# Designing a minibinder against a nucleotidyltransferase family protein

The target is a nucleotidyltransferase family protein from Armatimonadota.

Target sequence: MNSDFKELLSLLEKHRVRYLVVGGYAVMYYTEPRYTKDLYIVVGVSELDIEGLSSALAEFGYPLTESQVEQWREPDRMITLGVPPSRIVLLNQLAGVDFEAAWERRQTVNVGGQSVSFVSSDDLILAKRAAGRPQDHLDLPKLEQAAKRQR

Starting binder sequence: QREEIAEEVKRYLSELEDEADGDDEDADYYLQKAFEELREKFGITSPEEIQELRLLIIMFLMFGDFDADLVLTDAERQ

Predicted structure:
Amino acid sequence: MNSDFKELLSLLEKHRVRYLVVGGYAVMYYTEPRYTKDLYIVVGVSELDIEGLSSALAEFGYPLTESQVEQWREPDRMITLGVPPSRIVLLNQLAGVDFEAAWERRQTVNVGGQSVSFVSSDDLILAKRAAGRPQDHLDLPKLEQAAKRQR
Amino acid sequence: QREEIAEEVKRYLSELEDEADGDDEDADYYLQKAFEELREKFGITSPEEIQELRLLIIMFLMFGDFDADLVLTDAERQ
């Protein structure tokens, strides 16, 4: 279960793929612990990111088809890996936020030689406001309060 | 003290699966309670200490059992 998360993130780093952890784990990084199972990450769409992602996923055991590689350049794409309760969801865009700018604002931690890159709290807030899903409305007040304390 | 905190986090999070019995709402409640108890037990009050505790919990949930000493070694991040 959790070994798949570590393996994938390690492979993304090995192949120099730009990614940002979003969703429940990013919310927990800035606010309060809550139980979450799936890993959500936004992956860059540059040619280097696409090439690296294809290589990383091939090593992970999920080689992309030529069609999937081409589709990653198109907006609003998603790849889901694994089965419940611990899936990995790869997204190619962050609602309302430019990926290139969000990458420059990222929060990176290094743990036991493992790097993990999180979206910034400001960009997470912007993305949740733009997406406006029911869970986003629940997360926003906590994120906004946490951002004020960090200032 | 850091090793002590890491071992307690592992203990609480290992018990989470047993206590929650697969119910996501119970797991969420238990996790929040464990976080509060850990902060109280170890006097974790500064924003930096609280962030380190969050990070330790996140890494356990994401990666499972790992070397917690490496999570709390902030000197290499400077």
């Amino acid at each position: 279960m959790n070994s798949d998360f570590k393996e994938l993130l390690s492979l993304l780093e090995k192949h120099r793929v730009r990614y940002l952890v979003v969703g429940g784990y990013a919310v927990m990084y800035y606010t309060e612990p809550r139980y979450t199972k799936d890993l959500y990450i936004v992956v860059g769409v540059s040619e280097l990111d696409i090439e690296g992602l294809s290589s990383a996923l091939a090593e992970f055991g999920y080689p992309l088809t030529e069609s999937q590689v081409e589709q990653w350049r198109e907006p609003d794409r998603m790849i889901t890996l694994g089965v419940p309760p611990s899936r990995i969801v790869l997204l190619n865009q962050l609602a309302g936020v430019d990926f290139e700018a969000a990458w420059e604002r990222r929060q990176t931690v290094n743990v036991g030689g493992q790097s993990v890159s999180f979206v910034s709290s400001d960009d997470l807030i912007l993305a949740k406001r733009a997406a406006g899903r029911p869970q986003d409305h629940l997360d926003l007040p906590k994120l906004e309060q946490a951002a004020k304390r960090q200032r | 003290q850091r090793e002590e905190i890491a071992e307690e986090v592992k203990r609480y999070l290992s018990e989470l699966e047993d206590e929650a019995d697969g119910d996501d709402e119970d797991a969420d409640y238990y996790l929040q309670k464990a976080f509060e108890e850990l902060r109280e037990k170890f006097g974790i009050t500064s924003p930096e200490e609280i962030q380190e505790l969050r990070l330790l919990i996140i890494m356990f949930l994401m990666f499972g059992d790992f070397d917690a000493d490496l999570v709390l070694t902030d000197a290499e991040r400077q």

All structures and binding outcomes described here are computed predictions, and none is an experimental measurement.

## Mutant 1

Q: The starting binder is the first parent sequence. How do the substitutions Ala27→Ile and Leu55→Phe affect it?

A: Predicted binding is reduced. In the parent sequence, Ala27 in helix 2 rests against target Tyr35, and Leu55 in helix 3 against target Tyr29. The mutant cannot be placed reliably on the target, so its contacts are unknown. Both side chains grow, and either could crowd its tyrosine partner. Neither substitution is kept.

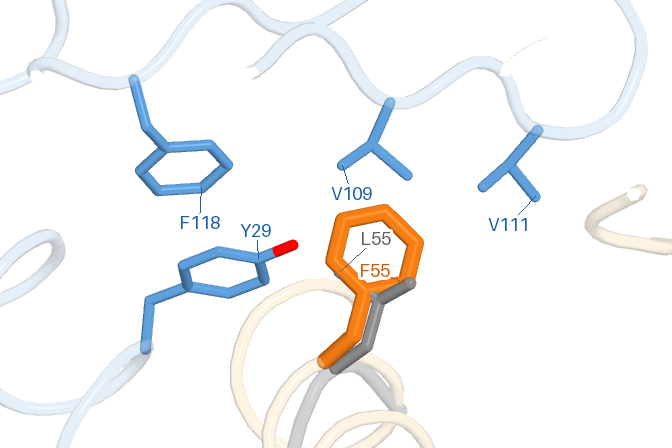
Leu55→Phe near target Tyr29, Val109 and Val111, with the old side chain gray, the new one orange and target residues blue. Throughout, dashed lines are the polar contacts of just the one model drawn; a bond that most other predictions lack is treated as absent in the text.

## Mutant 2

Q: What follows from Ile58→Glu and Met59→Val, neighbors in binder helix 3?

A: The mutant is expected to be a weaker binder and is dropped. Ile58 originally lies against target Met28 and Tyr29, and Met59 against target Val111. No dependable arrangement emerges for the new complex. Burying a charged glutamate among hydrophobic groups is probably costly, although the shorter reach of valine could also matter.

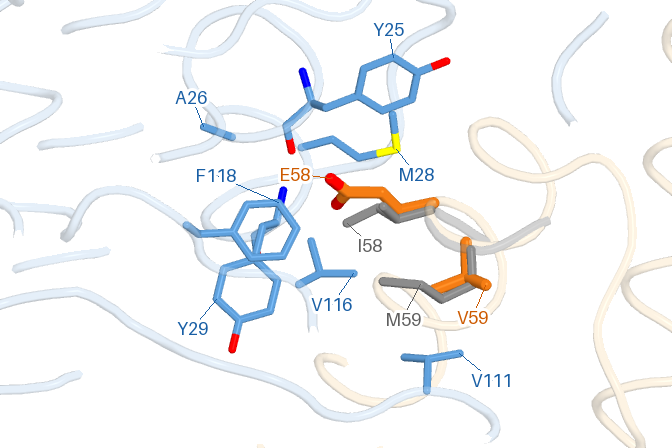
Ile58→Glu and Met59→Val beside target Met28, Tyr29 and Val111.

## Mutant 3

Q: How does the binder respond to Leu31→Phe in helix 2 and Met62→Trp in helix 3?

A: Its predicted binding is reduced, so the parent sequence stays. Leu31 nestles against target Pro33, Arg34 and Tyr35, while Met62 meets target Tyr25. Large, rigid rings may not fit where these aliphatic chains do, but the mutant's position is too uncertain to show a clash.

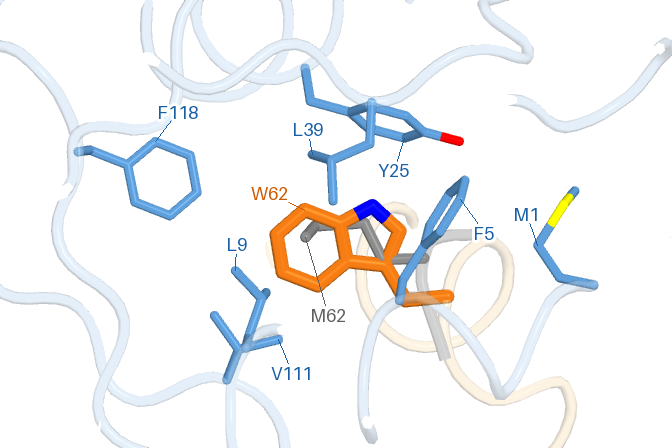
Met62→Trp among target Phe5, Leu9 and Tyr25.

## Mutant 4

Q: Asp24→Ala and Asp28→Pro replace two acidic residues in binder helix 2. What is the effect?

A: A weaker binder is expected, and both aspartates are retained. Asp24 forms a salt bridge with target Lys37, and Asp28 hydrogen-bonds to the backbone of target Tyr35. The mutant has no well-defined placement, but neither new side chain can make such polar interactions. Proline also lacks a backbone NH and may disturb the helix.

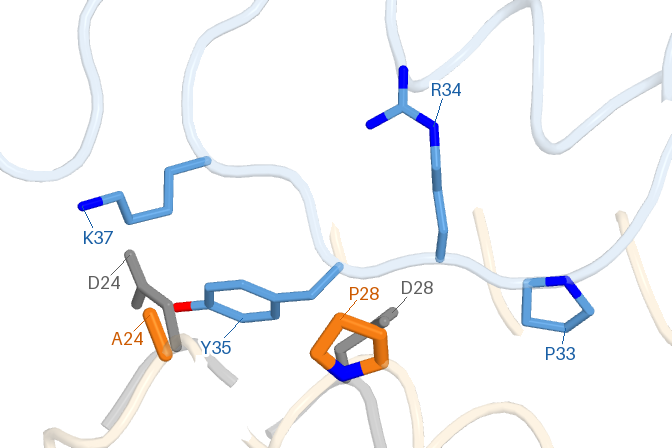
Asp24→Ala and Asp28→Pro near target Tyr35 and Lys37.

## Mutant 5

Q: What happens with Met62→Tyr in helix 3 and Leu70→Val in the binder loop that follows?

A: The pair reduces predicted binding and is discarded. In the parent sequence, Met62 touches target Tyr25 and Leu70 touches target Gly112; where their replacements sit is unresolved. Taken with mutant 3, this hints that position 62 suits a flexible chain better than a ring, though neither mutant changes it alone.

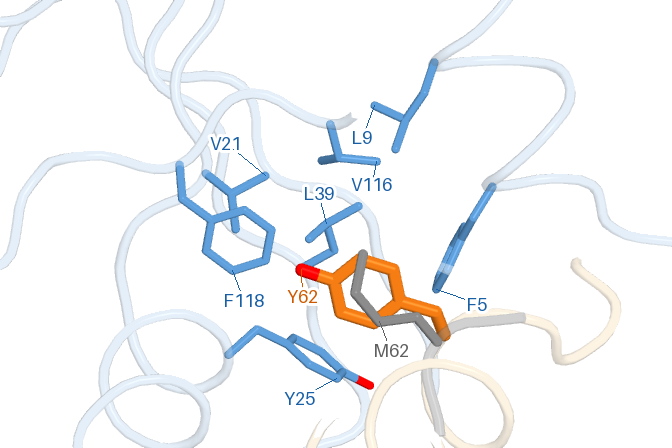
Met62→Tyr with target Phe5, Leu9 and Tyr25.

## Mutant 6

Q: How does the binder fare with Leu31→Met and Leu55→Phe?

A: Predicted binding is reduced, leaving the parent sequence in place. Leu31 normally covers target Pro33 through Tyr35, and Leu55 meets target Tyr29. The mutant gives no trustworthy contacts to compare. Phe55 is a suspect because mutant 1 also carries it, but methionine may be a poor match at position 31 as well.

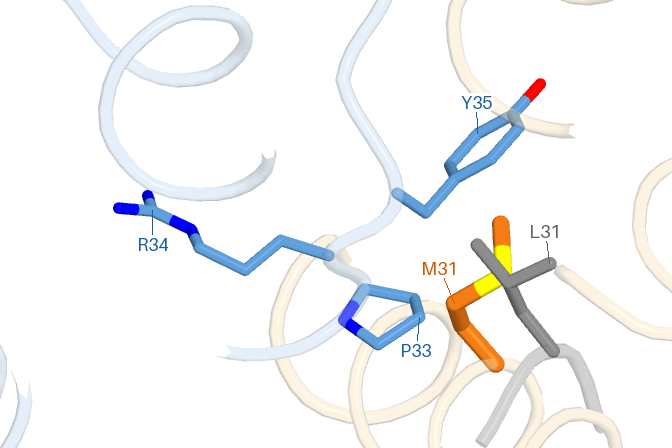
Leu31→Met beside target Pro33, Arg34 and Tyr35.

## Mutant 7

Q: What do Leu31→Phe and Met62→Gln do to the binder?

A: It is expected to be a far weaker binder, and the pair is rejected. The original residues contact target Pro33 through Tyr35 and target Tyr25, respectively, while the mutant finds no convincing fit. It differs from mutant 3 only at position 62, so glutamine fares worse than tryptophan in this background, plausibly because its polar amide is ill suited to hydrophobic surroundings.

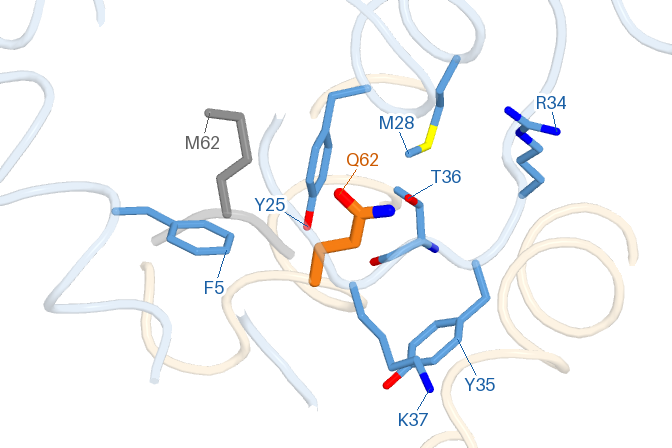
Met62→Gln near target Phe5, Tyr25 and Met28, with the mutant overlaid on the earlier design's pose.

## Mutant 8

Q: What is the result of Leu31→Ile together with Leu70→Gln in the binder?

A: Predicted binding is essentially unchanged. Like leucine, Ile31 contacts target Pro33, Arg34 and Tyr35. Gln70 stays against target Gly112 and adds a hydrogen bond to its backbone, while binder Asp24 gains packing against target Tyr35 and Lys37. These extra contacts bring no clear benefit, perhaps in part because the new hydrogen bond only replaces one to water. The parent sequence is retained.

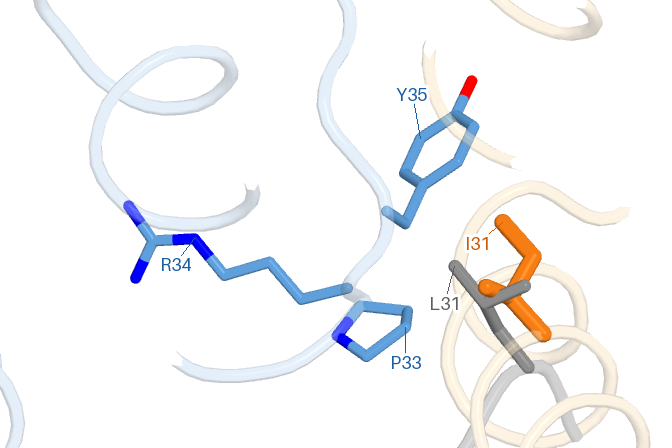
Leu31→Ile beside target Pro33, Arg34 and Tyr35.

## Mutant 9

Q: How do the binder substitutions Ala27→Glu and Leu55→Tyr turn out?

A: This mutant is expected to be a weaker binder and is set aside. Ala27 and Leu55 lean on target Tyr35 and Tyr29, respectively, but their replacements cannot be located with confidence. An aromatic residue at position 55 again accompanies a loss, suggesting limited room, although the charge at position 27 may contribute.

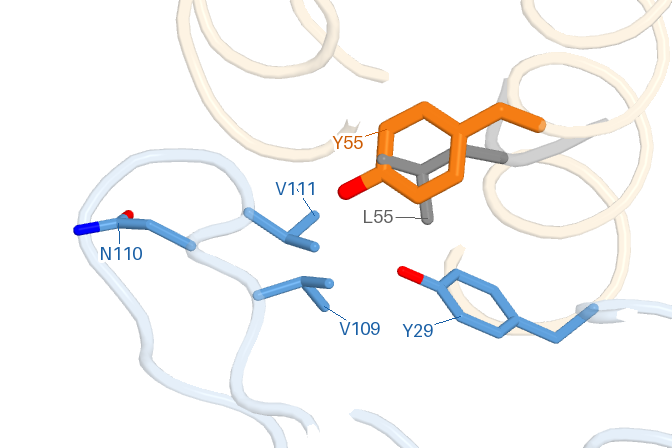
Leu55→Tyr near target Tyr29, Val109 and Val111.

## Mutant 10

Q: What comes of Phe35→Tyr in binder helix 2 and Leu55→Ile in helix 3?

A: Predicted binding is improved, and this mutant becomes the parent sequence. Binder Tyr35 keeps phenylalanine's contact with target Pro33 and also reaches target Glu32. Ile55 stays against target Tyr29. Elsewhere, binder Asp28 gains packing against target Tyr35, and binder Arg54 gains a hydrogen bond to the backbone of target Tyr29. These conservative substitutions seem to refine the fit, though their contributions cannot be separated.

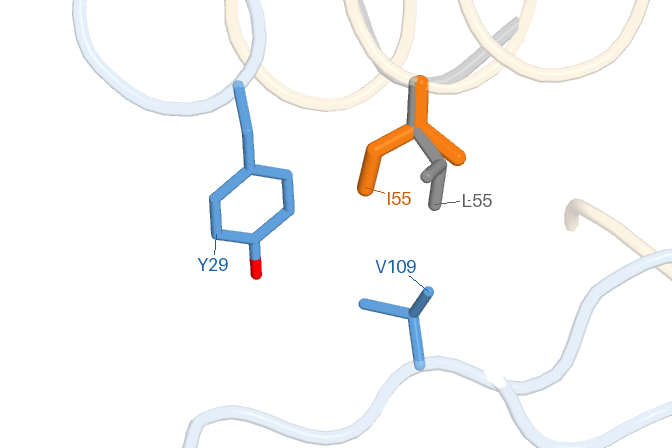
Leu55→Ile beside target Tyr29 and Val109.

## Mutant 11

Q: How does the new parent sequence respond to Leu31→Val and Ile55→Arg?

A: With these substitutions predicted binding is reduced, and neither is adopted. Leu31 spans target Pro33 through Tyr35, and Ile55 meets target Tyr29. The mutant's geometry is uncertain, but valine may be too short for the first patch, and arginine too long and polar for the second.

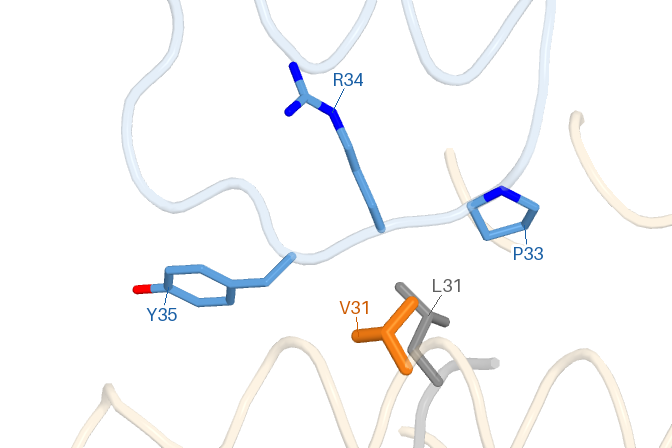
Leu31→Val near target Pro33, Arg34 and Tyr35.

## Mutant 12

Q: What is the effect of Ile58→Gly and Met59→Glu in binder helix 3?

A: Predicted binding is greatly reduced, so the parent sequence stands. Ile58 lies against target Met28 and Tyr29, and Met59 against target Val111; no reliable complex is obtained without them. Glycine removes a side chain and can loosen a helix, while glutamate brings charge to a nonpolar contact. As in mutant 2, lost hydrophobic packing is a likely cause.

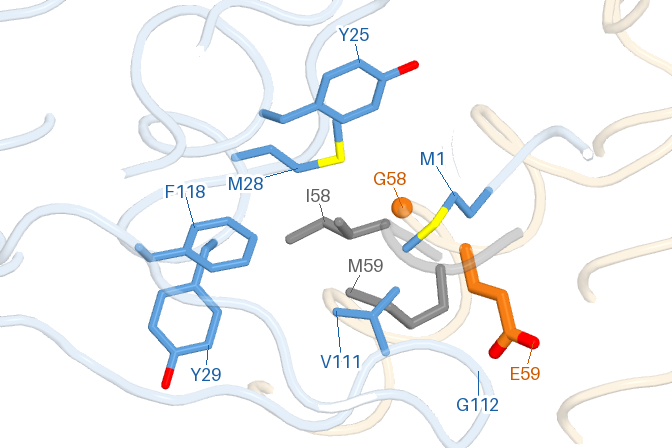
Ile58→Gly and Met59→Glu near target Met28, Tyr29 and Val111.

## Mutant 13

Q: What happens when the binder takes Asp26→Glu in helix 2 and Phe63→Tyr in helix 3?

A: A stronger binder is expected, and both substitutions are carried forward. Phe63 contacts target Phe5, Lys6, Leu9, Val111 and Val116. Tyr63 keeps only Lys6 and Val111 of these, but hydrogen-bonds to target Gln114. Binder Met59 now reaches target Gly112 as binder Leu70 leaves it, and binder Met62 gains target Phe5. Position 26 makes no lasting target contact in either form, so tyrosine is the likelier contributor, although glutamate could help by stabilizing the helix.

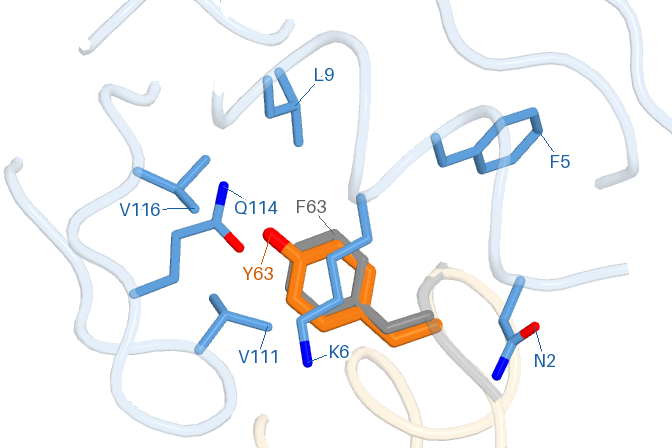
Phe63→Tyr with target Phe5, Lys6, Val111 and Gln114.

## Mutant 14

Q: How do Gln32→Phe in binder helix 2 and Arg54→Tyr in helix 3 perform?

A: The mutant is expected to be a much weaker binder and is dropped. Gln32 only grazes target Pro33, whereas Arg54 hydrogen-bonds to the backbone of target Tyr29 and Thr31 and lies against Thr31 and Pro33. The mutant cannot be positioned with any certainty. Tyrosine lacks arginine's array of hydrogen-bond donors, making position 54 the more probable source of the loss.

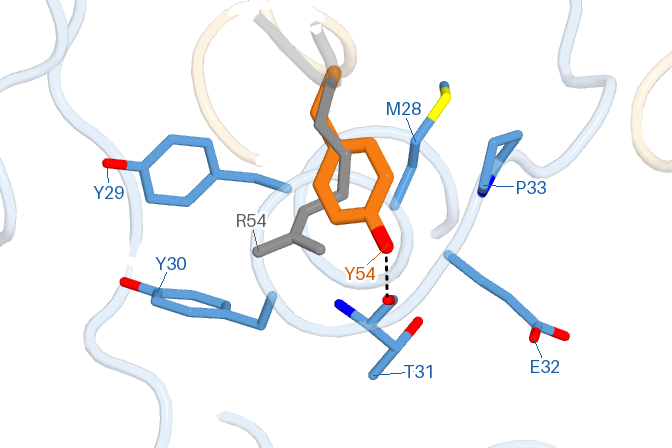
Arg54→Tyr beside target Tyr29, Thr31 and Pro33.

## Mutant 15

Q: What do Asp28→Thr in binder helix 2 and Asp65→Pro in the loop after helix 3 change?

A: They improve predicted binding and join the parent sequence. Thr28 preserves aspartate's hydrogen bond to the backbone of target Tyr35 and adds packing against target Arg34. Pro65 brushes target Met1, where Asp65 has no consistent partner.

The binder also shifts. Its Gln32 hydrogen-bonds to target Glu32, its Leu61 gains contact with target Tyr35, and its Tyr63 trades the hydrogen bond to target Gln114 for one to the backbone of target Val111. Threonine's packing, a stiffer loop or both could be responsible.

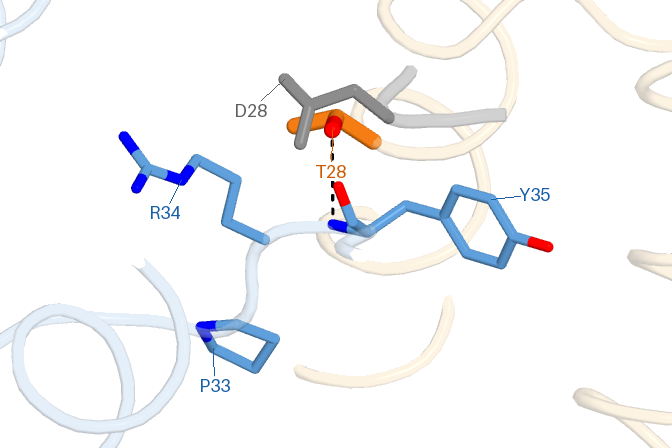
Asp28→Thr beside target Pro33, Arg34 and Tyr35.

## Mutant 16

Q: What follows from Tyr63→Ser and Gly64→Arg, where binder helix 3 meets the loop?

A: This is expected to be a stronger binder, and it becomes the parent sequence. Tyr63 contacts target Met1, Lys6 and Val111, whereas Ser63 only skims target Asp4 and Lys6. Gly64 scarcely reaches target Met1, but Arg64 hydrogen-bonds to target Tyr25, Tyr35 and the backbone of Thr36.

The binder moves again: Arg54 gains target Pro33, Met59 gains target Lys6, and Met62 forms a backbone-to-backbone hydrogen bond with target Phe5. Packing is lost between binder Asp24 and target Tyr35, and between binder Tyr35 and target Glu32. Arginine's new bonds may outweigh the losses, with serine perhaps making room for the shift.

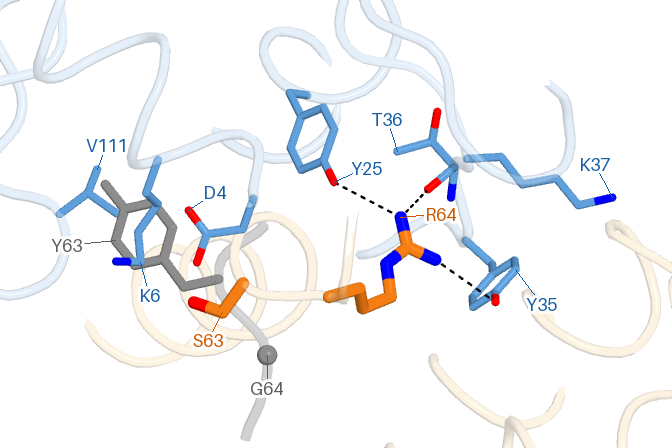
Tyr63→Ser and Gly64→Arg with target Lys6, Tyr25, Tyr35 and Thr36.

## Mutant 17

Q: How does the binder fare with Met62→Gln and, in the strand near its C-terminus, Asp74→Leu?

A: Predicted binding is sharply reduced, and neither substitution is kept. Gln62 still touches target Phe5 and Tyr25, but loses methionine's contacts with target Lys6 and Leu9 and its backbone hydrogen bond to Phe5. Asp74 has only glancing contacts, whereas Leu74 meets target Gln68, Gln71, Trp72 and Ile79. Binder Val71 and Leu72 also gain contacts, while Met59 and Phe66 lose some. Together with mutant 7, this suggests that a polar side chain at position 62 costs more than the tail can recover.

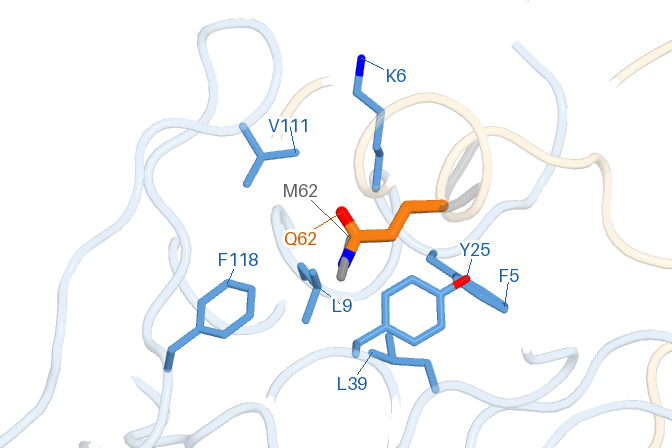
Met62→Gln among target Phe5, Lys6, Leu9 and Tyr25.

## Mutant 18

Q: What is the effect of Asp69→Phe and Gln78→Lys, both in loop segments of the binder's tail?

A: A weaker binder is expected, so the parent sequence stays. Asp69 lightly touches target Tyr62, and Gln78 target Asp76 and Met78. Phe69 instead lies against target Gly82 and Val83, with a backbone hydrogen bond to Gly82. Lys78 bonds to the backbone of target Ala130 and touches Ala131. Among other changes, binder Thr73 and Glu76 lose their hydrogen bonds to target Gln68 and Met78. The tail may settle less favorably, but this mixture of gains and losses does not clearly explain the outcome.

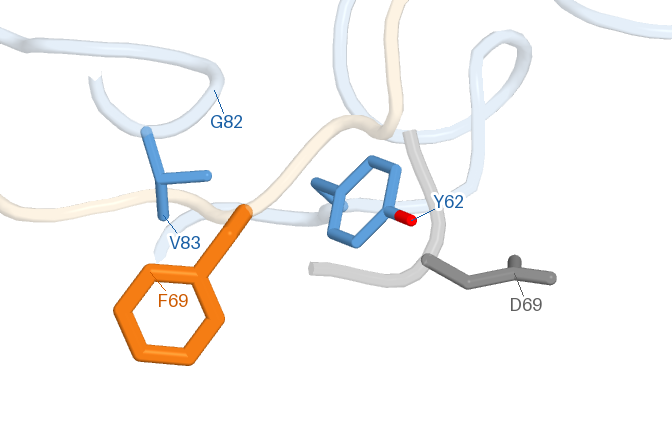
Asp69→Phe near target Tyr62, Gly82 and Val83, with the old binder overlaid on the new pose.

## Mutant 19

Q: What happens to the binder with Leu31→Arg and Arg54→Met?

A: Its predicted binding is greatly reduced, and the pair is discarded. Arg31 keeps target Tyr35 but loses leucine's contacts with target Pro33 and Arg34. Met54 touches target Met28, Glu32 and Pro33, yet cannot make arginine's hydrogen bonds to the backbone of target Met28, Tyr29 and Thr31. The binder shifts, and despite some new helix 3 contacts, its Leu16 and Thr28 let go of target Tyr35. Either substitution could loosen the hold on this target loop.

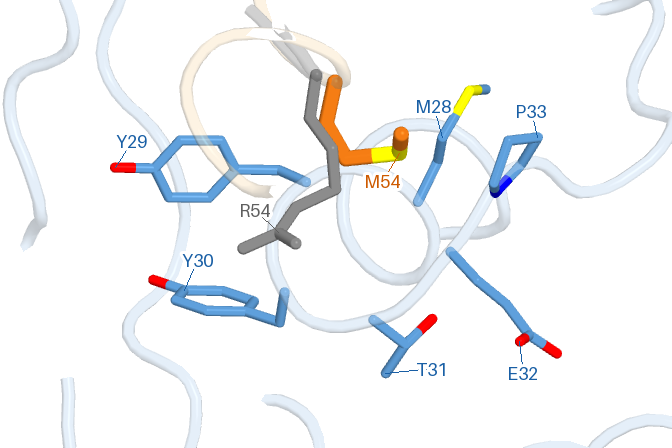
Arg54→Met beside target Met28, Tyr29, Thr31 and Pro33.

## What the predictions favor

The best design overall is mutant 16, which is expected to be a far stronger binder than the starting sequence. It carries Asp26→Glu, Asp28→Thr, Phe35→Tyr, Leu55→Ile, Phe63→Ser, Gly64→Arg and Asp65→Pro.

Final binder sequence: QREEIAEEVKRYLSELEDEADGDDEEATYYLQKAYEELREKFGITSPEEIQELRILIIMFLMSRPFDADLVLTDAERQ

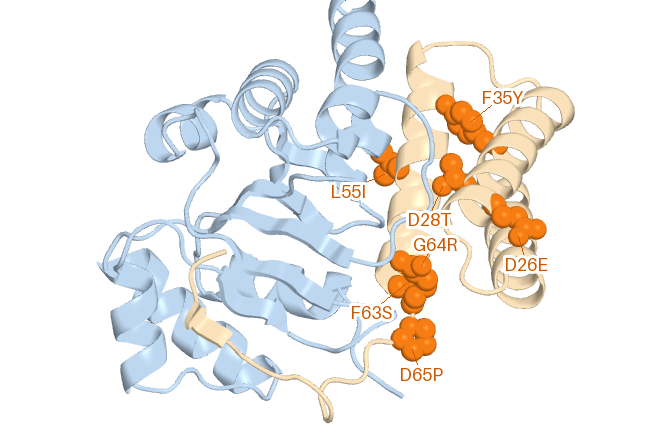
The whole final complex, with the target pale blue, the binder pale orange and side chains that differ from the start as orange spheres.

Because the substitutions come in pairs, preferences at single positions are inferences. Along the target segment from Tyr25 to Lys37, the predictions favor close packing combined with hydrogen bonds, many of them to the backbone. In the binder, this means arginine at 54 and 64, threonine at 28, tyrosine at 35, and leucine or isoleucine at 31. Binder Leu16 and the small Ala27 rest against target Tyr35, while binder Asp24 pairs with target Lys37.

Against target Phe5, Leu9, Tyr25, Met28, Tyr29 and Val111, they favor nonaromatic hydrophobic side chains on binder helix 3: Ile55, Ile58, Met59, Leu61 and Met62. Position 63 can be small when arginine follows it. Beyond the helix, binder Phe66 fills a patch including target Phe5, Phe60 and Leu81, and the tail adds backbone hydrogen bonds, though new tail contacts do not guarantee a gain.

The predictions disfavor binders with an aromatic residue or arginine at 55, an aromatic residue or glutamine at 62, glutamate or glycine at 58, proline at 28, or phenylalanine, methionine, valine or arginine at 31. The largest predicted losses accompany replacing Arg54, making position 62 a glutamine, or stripping the hydrophobic side chains from both 58 and 59.